# Mutational analysis of a nanobody against a Streptomyces DUF4232 protein

The nanobody covers a surface built from both ends of its target's chain: an N-terminal strand and a short C-terminal helix with its trailing loop. Hydrophobic side chains from these segments form a patch bordered by acidic residues. The target is a DUF4232 domain-containing protein from Streptomyces, possibly represented here by a single domain.

Target sequence: MNYMVLEVNNHAGVDCNMPGFPRLRFDDAQAATPVYEDSKPQAVVTLAPGETAYAAIRTSSADGSGQNGYKATSLEVFLEGSDDSKSVELPGGSVYIDENAQVTYWQSDLSNALD

Starting nanobody: QVQLVESGGGLVQAGGSLRLSCAASGNDFRILRGGWYRQTPGSQRELVATIRPTEKNPAGNTNYVDSVKGRFTISGDNAKNTVYLQMSSLKPEDTAVYYCNLIVYERGIHLINDYWGQGTQVTVSS

In silico complex, binder last:
């Protein structure tokens, strides 16, 4: 199974909306990772203080058949409406990514990100 | 890494009951989906039942193949990281090797992985 998980926790004392999906840049990739449109939630995820939102990243085809893959050693994540990015540590320092990579919309429960 | 232990199989008379268990152990993980599959020699592995626990529905959303609806119940115990298959009104055609499948989120490594049990024989005699 070729899924990474991003977590975002609301550390503020007020509710936080999590619209859309994270924009991802692996290494110096010129284009952001495409979104899995079928993961769009019925309503924008809202996080109460202390709650966590999730996005799942399919880094390669499930059966390992993807083409043009490479080992990425860095990941930057951009939140919607923000100029800032955050670097995310990759499990094991690198991840294999290919042309079939996709990212889900933000979810309130990770179980929803897998279909 | 997560390890699975299956138990509860065996020989039972038609009309009887068995409870299969699939216990997961490991560090800092959450079960996202549990499932039971079965296979007879010469056939493809068949999905029997699945469960998807969510925060809104911790008991999980369940799904069953038509041939077991009303007779089998899949359930979970999050405290024990265990998924169960309660089999009732067993028929000879339920005879198969049953396999547990768990899809888990391993938080410490930020990955979703799936795991399979070794299989447990269920034999239903006439």
């Amino acid at each position: 199974m070729n899924y990474m998980v991003l977590e975002v926790n609301n550390h503020a004392g007020v509710d936080c909306n999590m619209p859309g999906f994270p924009r991802l840049r692996f290494d110096d990739a010129q284009a952001a990772t495409p979104v899995y449109e079928d993961s769009k939630p019925q309503a924008v995820v809202t996080l109460a203080p202390g709650e966590t939102a999730y996005a799942a990243i399919r880094t390669s085809s499930a059966d390992g058949s993807g083409q043009n893959g490479y080992k990425a050693t860095s990941l930057e994540v951009f939140l919607e409406g923000s100029d800032d990015s955050k670097s995310v540590e990759l499990p094991g320092g690198s991840v294999y990514i290919d042309e079939n990579a996709q990212v889900t919309y933000w979810q309130s429960d990770l179980s929803n990100a897998l279909d | 890494q997560v390890q699975l232990v299956e138990s509860g199989g065996g020989l039972v008379q038609a009309g009887g009951s068995l409870r299969l268990s699939c216990a997961a152990s490991g560090n800092d993980f959450r079960i996202l989906r549990g499932g039971w599959y079965r296979q007879t020699p010469g056939s493809q592995r068949e999905l029997v039942a699945t469960i998807r626990p969510t925060e809104k529905n911790p008991a999980g959303n369940t799904n069953y193949v038509d041939s077991v609806k009303g007779r089998f119940t899949i359930s979970g115990d999050n405290a024990k990281n265990t998924v169960y298959l309660q089999m009732s009104s067993l028929k000879p055609e339920d005879t198969a090797v049953y396999y547990c499948n768990l899809i888990v989120y391993e938080r410490g490594i930020h990955l979703i992985n799936d795991y399979w049990g070794q299989g447990t024989q269920v034999t239903v005699s006439s």

Numbering is sequential along each chain and follows no antibody scheme. Initially, the binder's CDR3 pairs with the strand at target Tyr3 and Val5, while CDR1 and CDR2 meet the stretch from target Asp109 to Asp115. Structures and outcomes alike are computed, not measured, with each effect drawn from a comparison of predicted interfaces. Every candidate is built on, and judged against, the best design so far, called the incumbent.

## L32F

With L32F in CDR1, predicted affinity decreases sharply. Binder Leu32 rests against target Leu110 and Leu114 and makes a backbone hydrogen bond to Ser111. The phenylalanine candidate cannot be placed reliably, perhaps because a rigid ring fits this site less well than a branched chain.

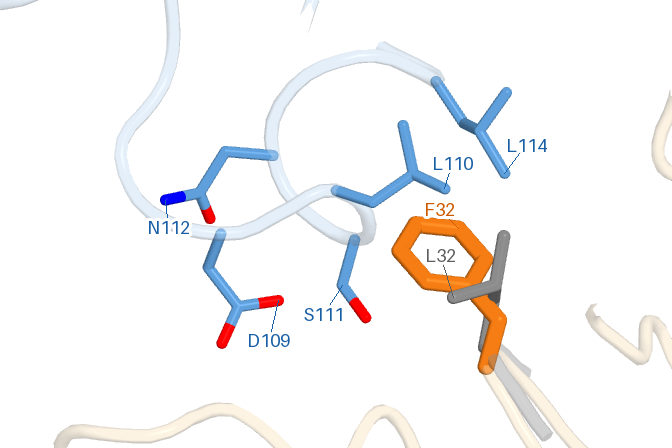
L32F laid onto the incumbent's pose, with the old side chain in gray, the new one in orange and target residues, including Leu110, Ser111 and Leu114, in blue. These views use one predicted model apiece and draw its polar contacts as dashes; the text counts only contacts that most of the models share.

## I112W

The CDR3 mutation I112W ranks far worse. Binder Ile112 pairs its backbone with target Tyr3 and nestles among Tyr3, Val5, Leu110 and Leu114, bridging both target segments. Tryptophan yields no dependable binding mode and is plausibly too large for this junction.

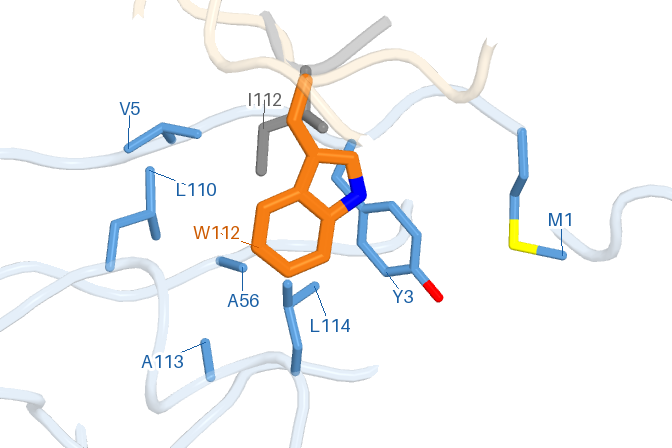
I112W among target Tyr3, Val5, Leu110 and Leu114.

## R52H/N113A

R52H/N113A is predicted to diminish binding greatly. In the incumbent, CDR2 Arg52 forms a salt bridge with target Asp115, while CDR3 Asn113 only grazes target Met1. The candidate's placement is uncertain, and the loss cannot be assigned to either mutation alone.

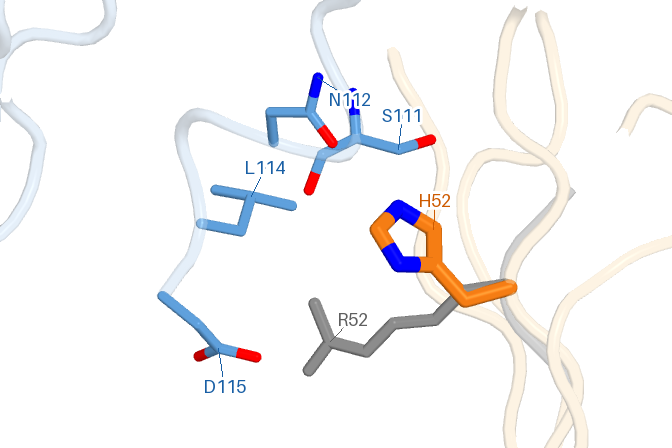
R52H laid onto the incumbent's pose, near target Ser111, Asn112 and Asp115.

## R52D

R52D leaves predicted affinity essentially unchanged, and the starting design remains the incumbent. The salt bridge to target Asp115 disappears, and the aspartate finds no lasting partner. That bridge therefore seems dispensable, and its loss alone is unlikely to explain the preceding result.

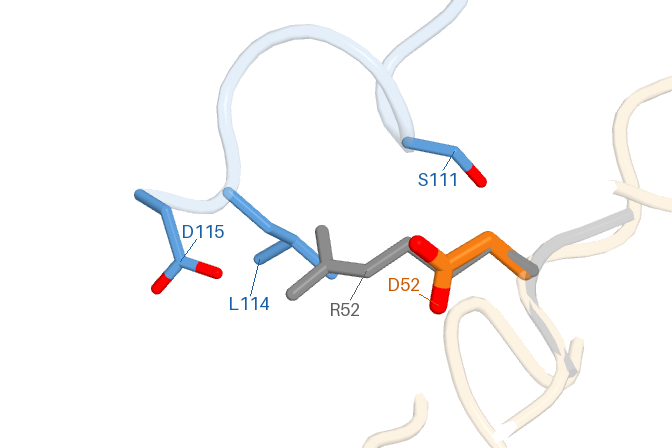
R52D beside target Ser111, Leu114 and Asp115.

## D114E

The predicted effect of D114E is positive, and this candidate becomes the incumbent. Binder residue 114, in CDR3, only brushes target Met1 as either aspartate or glutamate. The mutation lengthens the side chain while keeping its charge, but the contacts do not explain the gain.

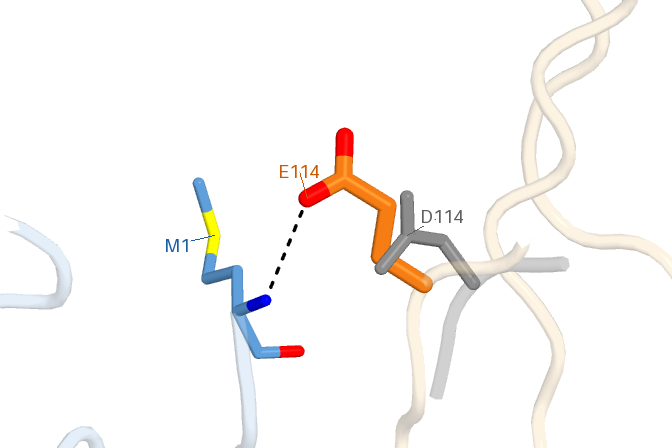
D114E near target Met1.

## H110D

H110D, also in CDR3, ranks much worse. The backbone hydrogen bond with target Val5 survives, but the new carboxylate lies near target Glu7, which loses its salt bridge to binder Arg107. Charge repulsion is the likely cause, and a new hydrogen bond from binder Arg52 to target Asn112 does not compensate.

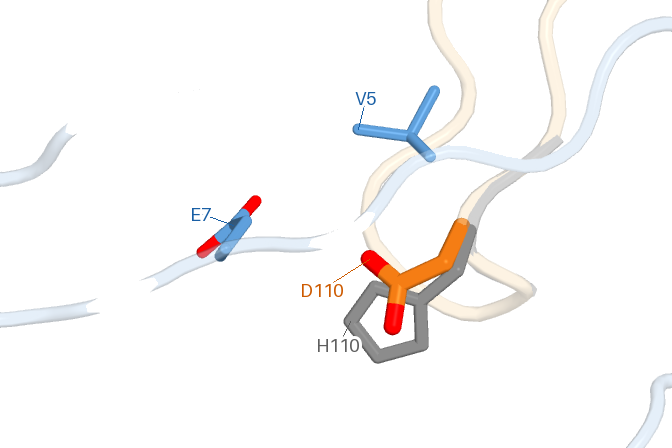
H110D alongside target Val5 and Glu7.

## R30W

Predicted affinity decreases steeply with R30W in CDR1. The incumbent's Arg30 forms a salt bridge with target Asp109 and a hydrogen bond with Ser111. With tryptophan, no reliable complex emerges, suggesting that this acidic edge prefers a flexible cation to a neutral ring.

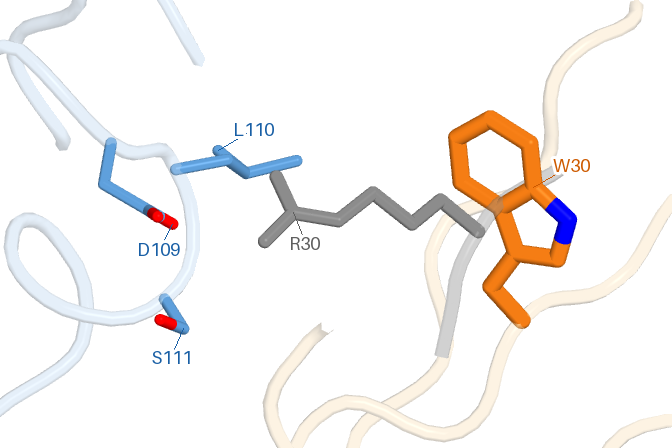
R30W near target Asp109, Leu110 and Ser111.

## R52K

R52K is predicted to boost binding and is carried forward. In the incumbent, Arg52 now lies against target Ser111 and bonds to its backbone. Lysine contacts both Ser111 and Asn112, hydrogen-bonds to Asn112 and forms a salt bridge with Asp115, so its slimmer tip may fit this polar rim better. Binder Arg33 also gains a bond to the target Ser111 backbone, although binder Leu32 loses its bond to that serine and binder Ile103 loses contact with target Leu114.

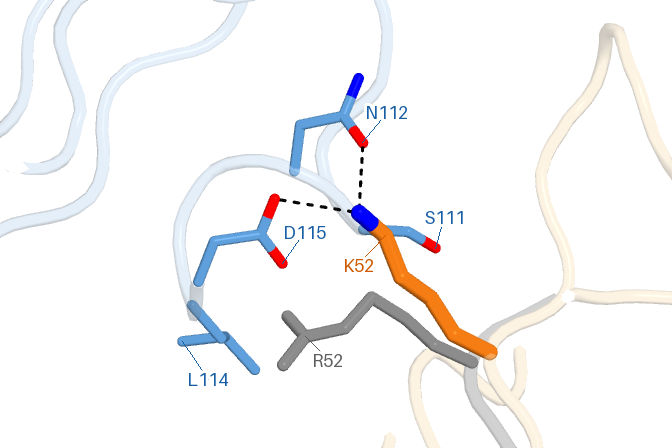
R52K with target Ser111, Asn112, Leu114 and Asp115.

## R33K/P53M

R33K/P53M ranks better, and both mutations are kept. CDR1 Arg33 bonds to the target Ser111 backbone and pairs with Asp115, whereas lysine has no persistent contact. In CDR2, Pro53 makes a backbone hydrogen bond to target Ser111, which methionine merely skims. Binder Arg30, Lys52 and Thr54 also lose interactions. These losses leave the improvement unexplained, and neither mutation can be credited separately.

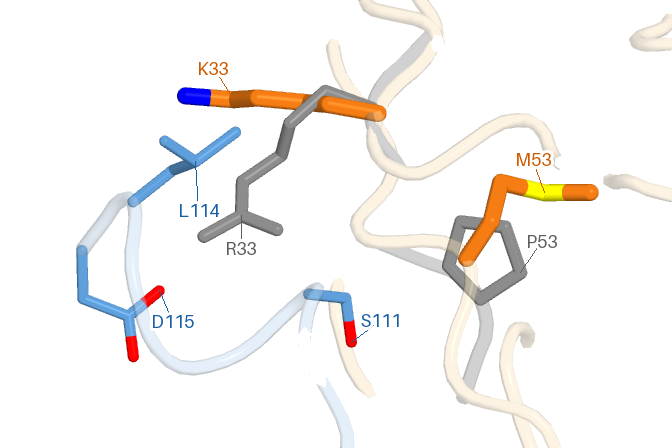
R33K/P53M near target Ser111, Leu114 and Asp115.

## E55D/I112P

E55D/I112P has a strongly negative predicted effect. In the incumbent, CDR2 Glu55 makes a backbone hydrogen bond to target Asp109 despite their like charges, and Ile112 pairs with the target strand. The candidate has no trustworthy pose. Proline lacks an amide hydrogen and could disrupt strand pairing, although E55D may also contribute.

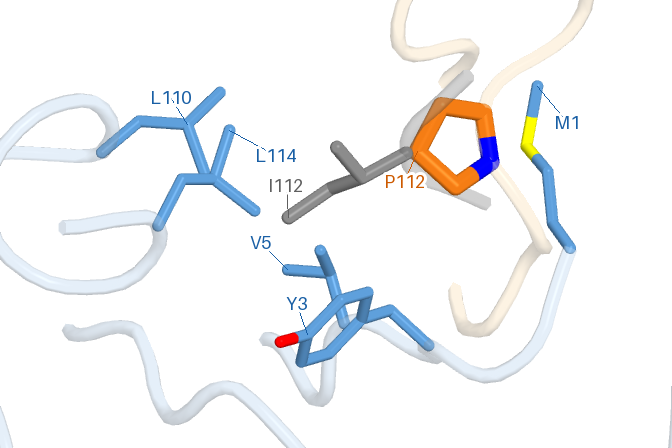
I112P among target Tyr3, Val5, Leu110 and Leu114.

## I103Y/L111E

Predicted affinity increases with the CDR3 pair I103Y/L111E, which joins the incumbent. Binder Ile103, by now back against target Leu114, gives way to a tyrosine that keeps this contact. Binder residue 111 shifts from target Met4 and Pro91 to Met1.

Elsewhere, binder Arg30 and Leu32 regain hydrogen bonds to target Ser111, and binder Lys33 bonds to the target Asp115 backbone. Binder Lys52 loses its Asn112 hydrogen bond and Asp115 salt bridge, and binder Ile112 parts from target Leu114. The gain may reflect better seating of CDR1, but the two mutations' contributions are unresolved.

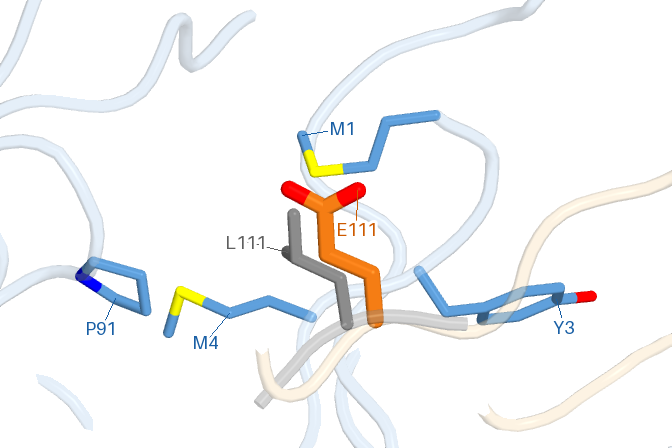
L111E with target Met1, Tyr3, Met4 and Pro91.

## L32E/T54S

L32E/T54S ranks far worse. Binder Glu32 still touches target Leu110 and Ser111, but gives up Leu114 and brings negative charge near Asp109. Binder Ser54 hydrogen-bonds to that aspartate, where threonine rested against it. Despite some new contacts elsewhere, binder Arg30 loses its salt bridge and hydrogen bond, and binder Glu55 its backbone bond. Repulsion around target Asp109 is a plausible cause, though neither mutation is isolated.

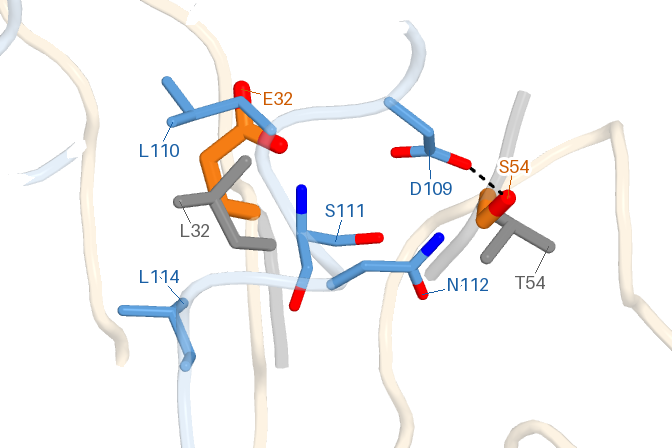
L32E/T54S near target Asp109, Leu110, Ser111 and Leu114.

## L32Y

L32Y is predicted to diminish binding substantially. The incumbent's Leu32 fits against target Leu110, Ser111 and Leu114, whereas tyrosine leaves the binding mode unresolved. As with phenylalanine, the ring's shape may be unsuitable.

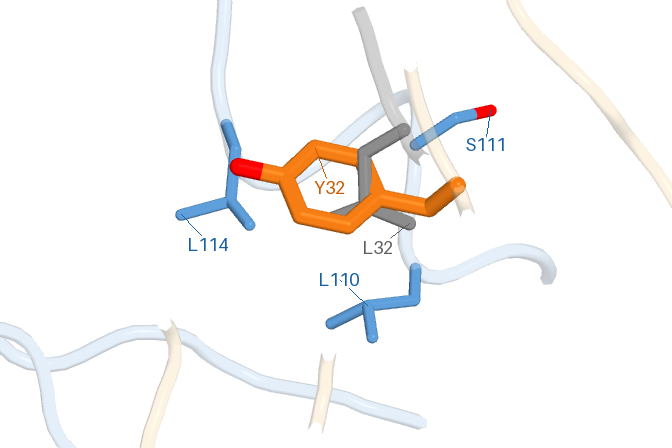
L32Y beside target Leu110, Ser111 and Leu114.

## L32F on the updated incumbent

In this background, L32F ranks far worse again. This time the ring is modelled against target Leu110, Ser111 and Leu114, but leucine's backbone bond to Ser111 is missing. Binder Arg30, Lys33 and Lys52 also lose hydrogen bonds, while binder Tyr105 and Ile112 gain packing. The extra bulk appears to disturb the surrounding polar contacts.

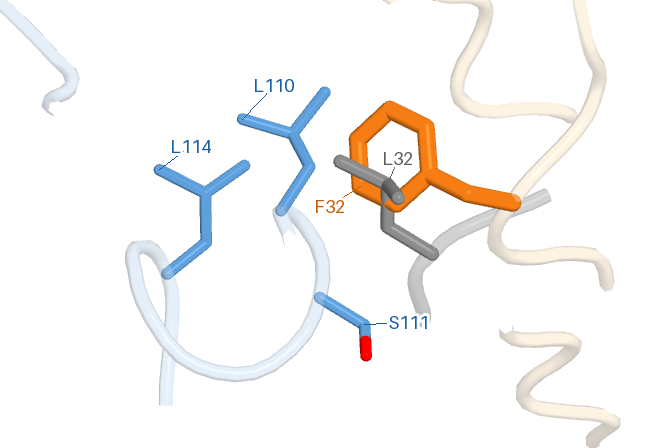
L32F against target Leu110, Ser111 and Leu114.

## R30N/L32F

The predicted effect of R30N/L32F is strongly negative, and the incumbent stands. No convincing pose is obtained. Neutral asparagine cannot reproduce the salt bridge from binder Arg30 to target Asp109, but L32F alone is already very damaging, so the cost of R30N is unknown.

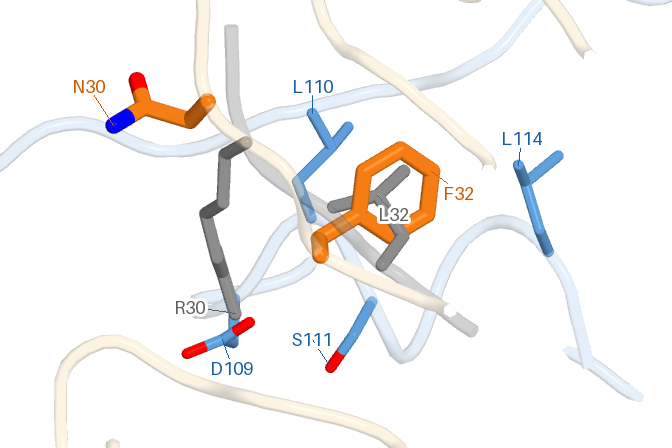
R30N/L32F near target Asp109, Leu110, Ser111 and Leu114.

## The resulting design: R33K/R52K/P53M/I103Y/L111E/D114E

The overall best design combines the retained mutations and ranks far better than the start, with a confidently predicted interface.

Final nanobody: QVQLVESGGGLVQAGGSLRLSCAASGNDFRILKGGWYRQTPGSQRELVATIKMTEKNPAGNTNYVDSVKGRFTISGDNAKNTVYLQMSSLKPEDTAVYYCNLYVYERGIHEINEYWGQGTQVTVSS

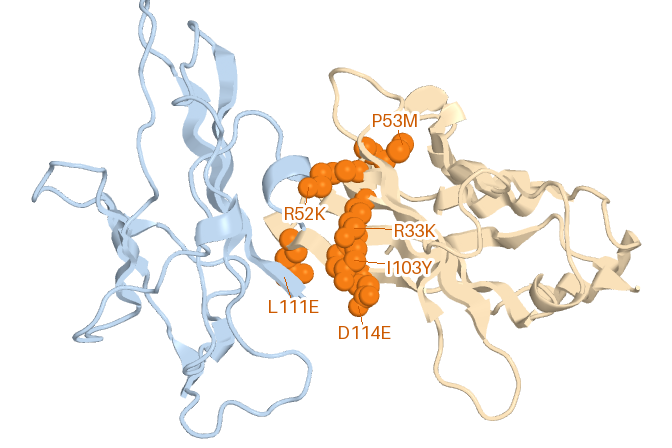
The whole final complex, with the target in pale blue, the binder in pale orange and side chains that differ from the start as orange spheres.

## What the predictions favor

The predictions favor branched aliphatic side chains on the hydrophobic patch: binder Leu32 against target Leu110 and Leu114, and binder Ile112 against target Tyr3, Val5 and Leu110. The backbones of binder His110 and Ile112 pair with the target strand. Aromatic rings are accommodated nearby, with binder Tyr103 on target Leu114, and binder Tyr105 covering target Val5 and Leu110 while hydrogen-bonding to Glu7.

At the acidic border, they favor binder Arg30 opposite target Asp109. Lysine is preferred at binder position 52, although a salt bridge there appears optional: in the final design, Lys52 and Lys33 hydrogen-bond to the target's C-terminal backbone instead.

The changes to avoid in the binder are aromatic residues at position 32, tryptophan at 30 or 112, and aspartate at 110, near target Glu7. Glutamate at 32 and proline at 112 also look unfavorable, though each appears only alongside another mutation.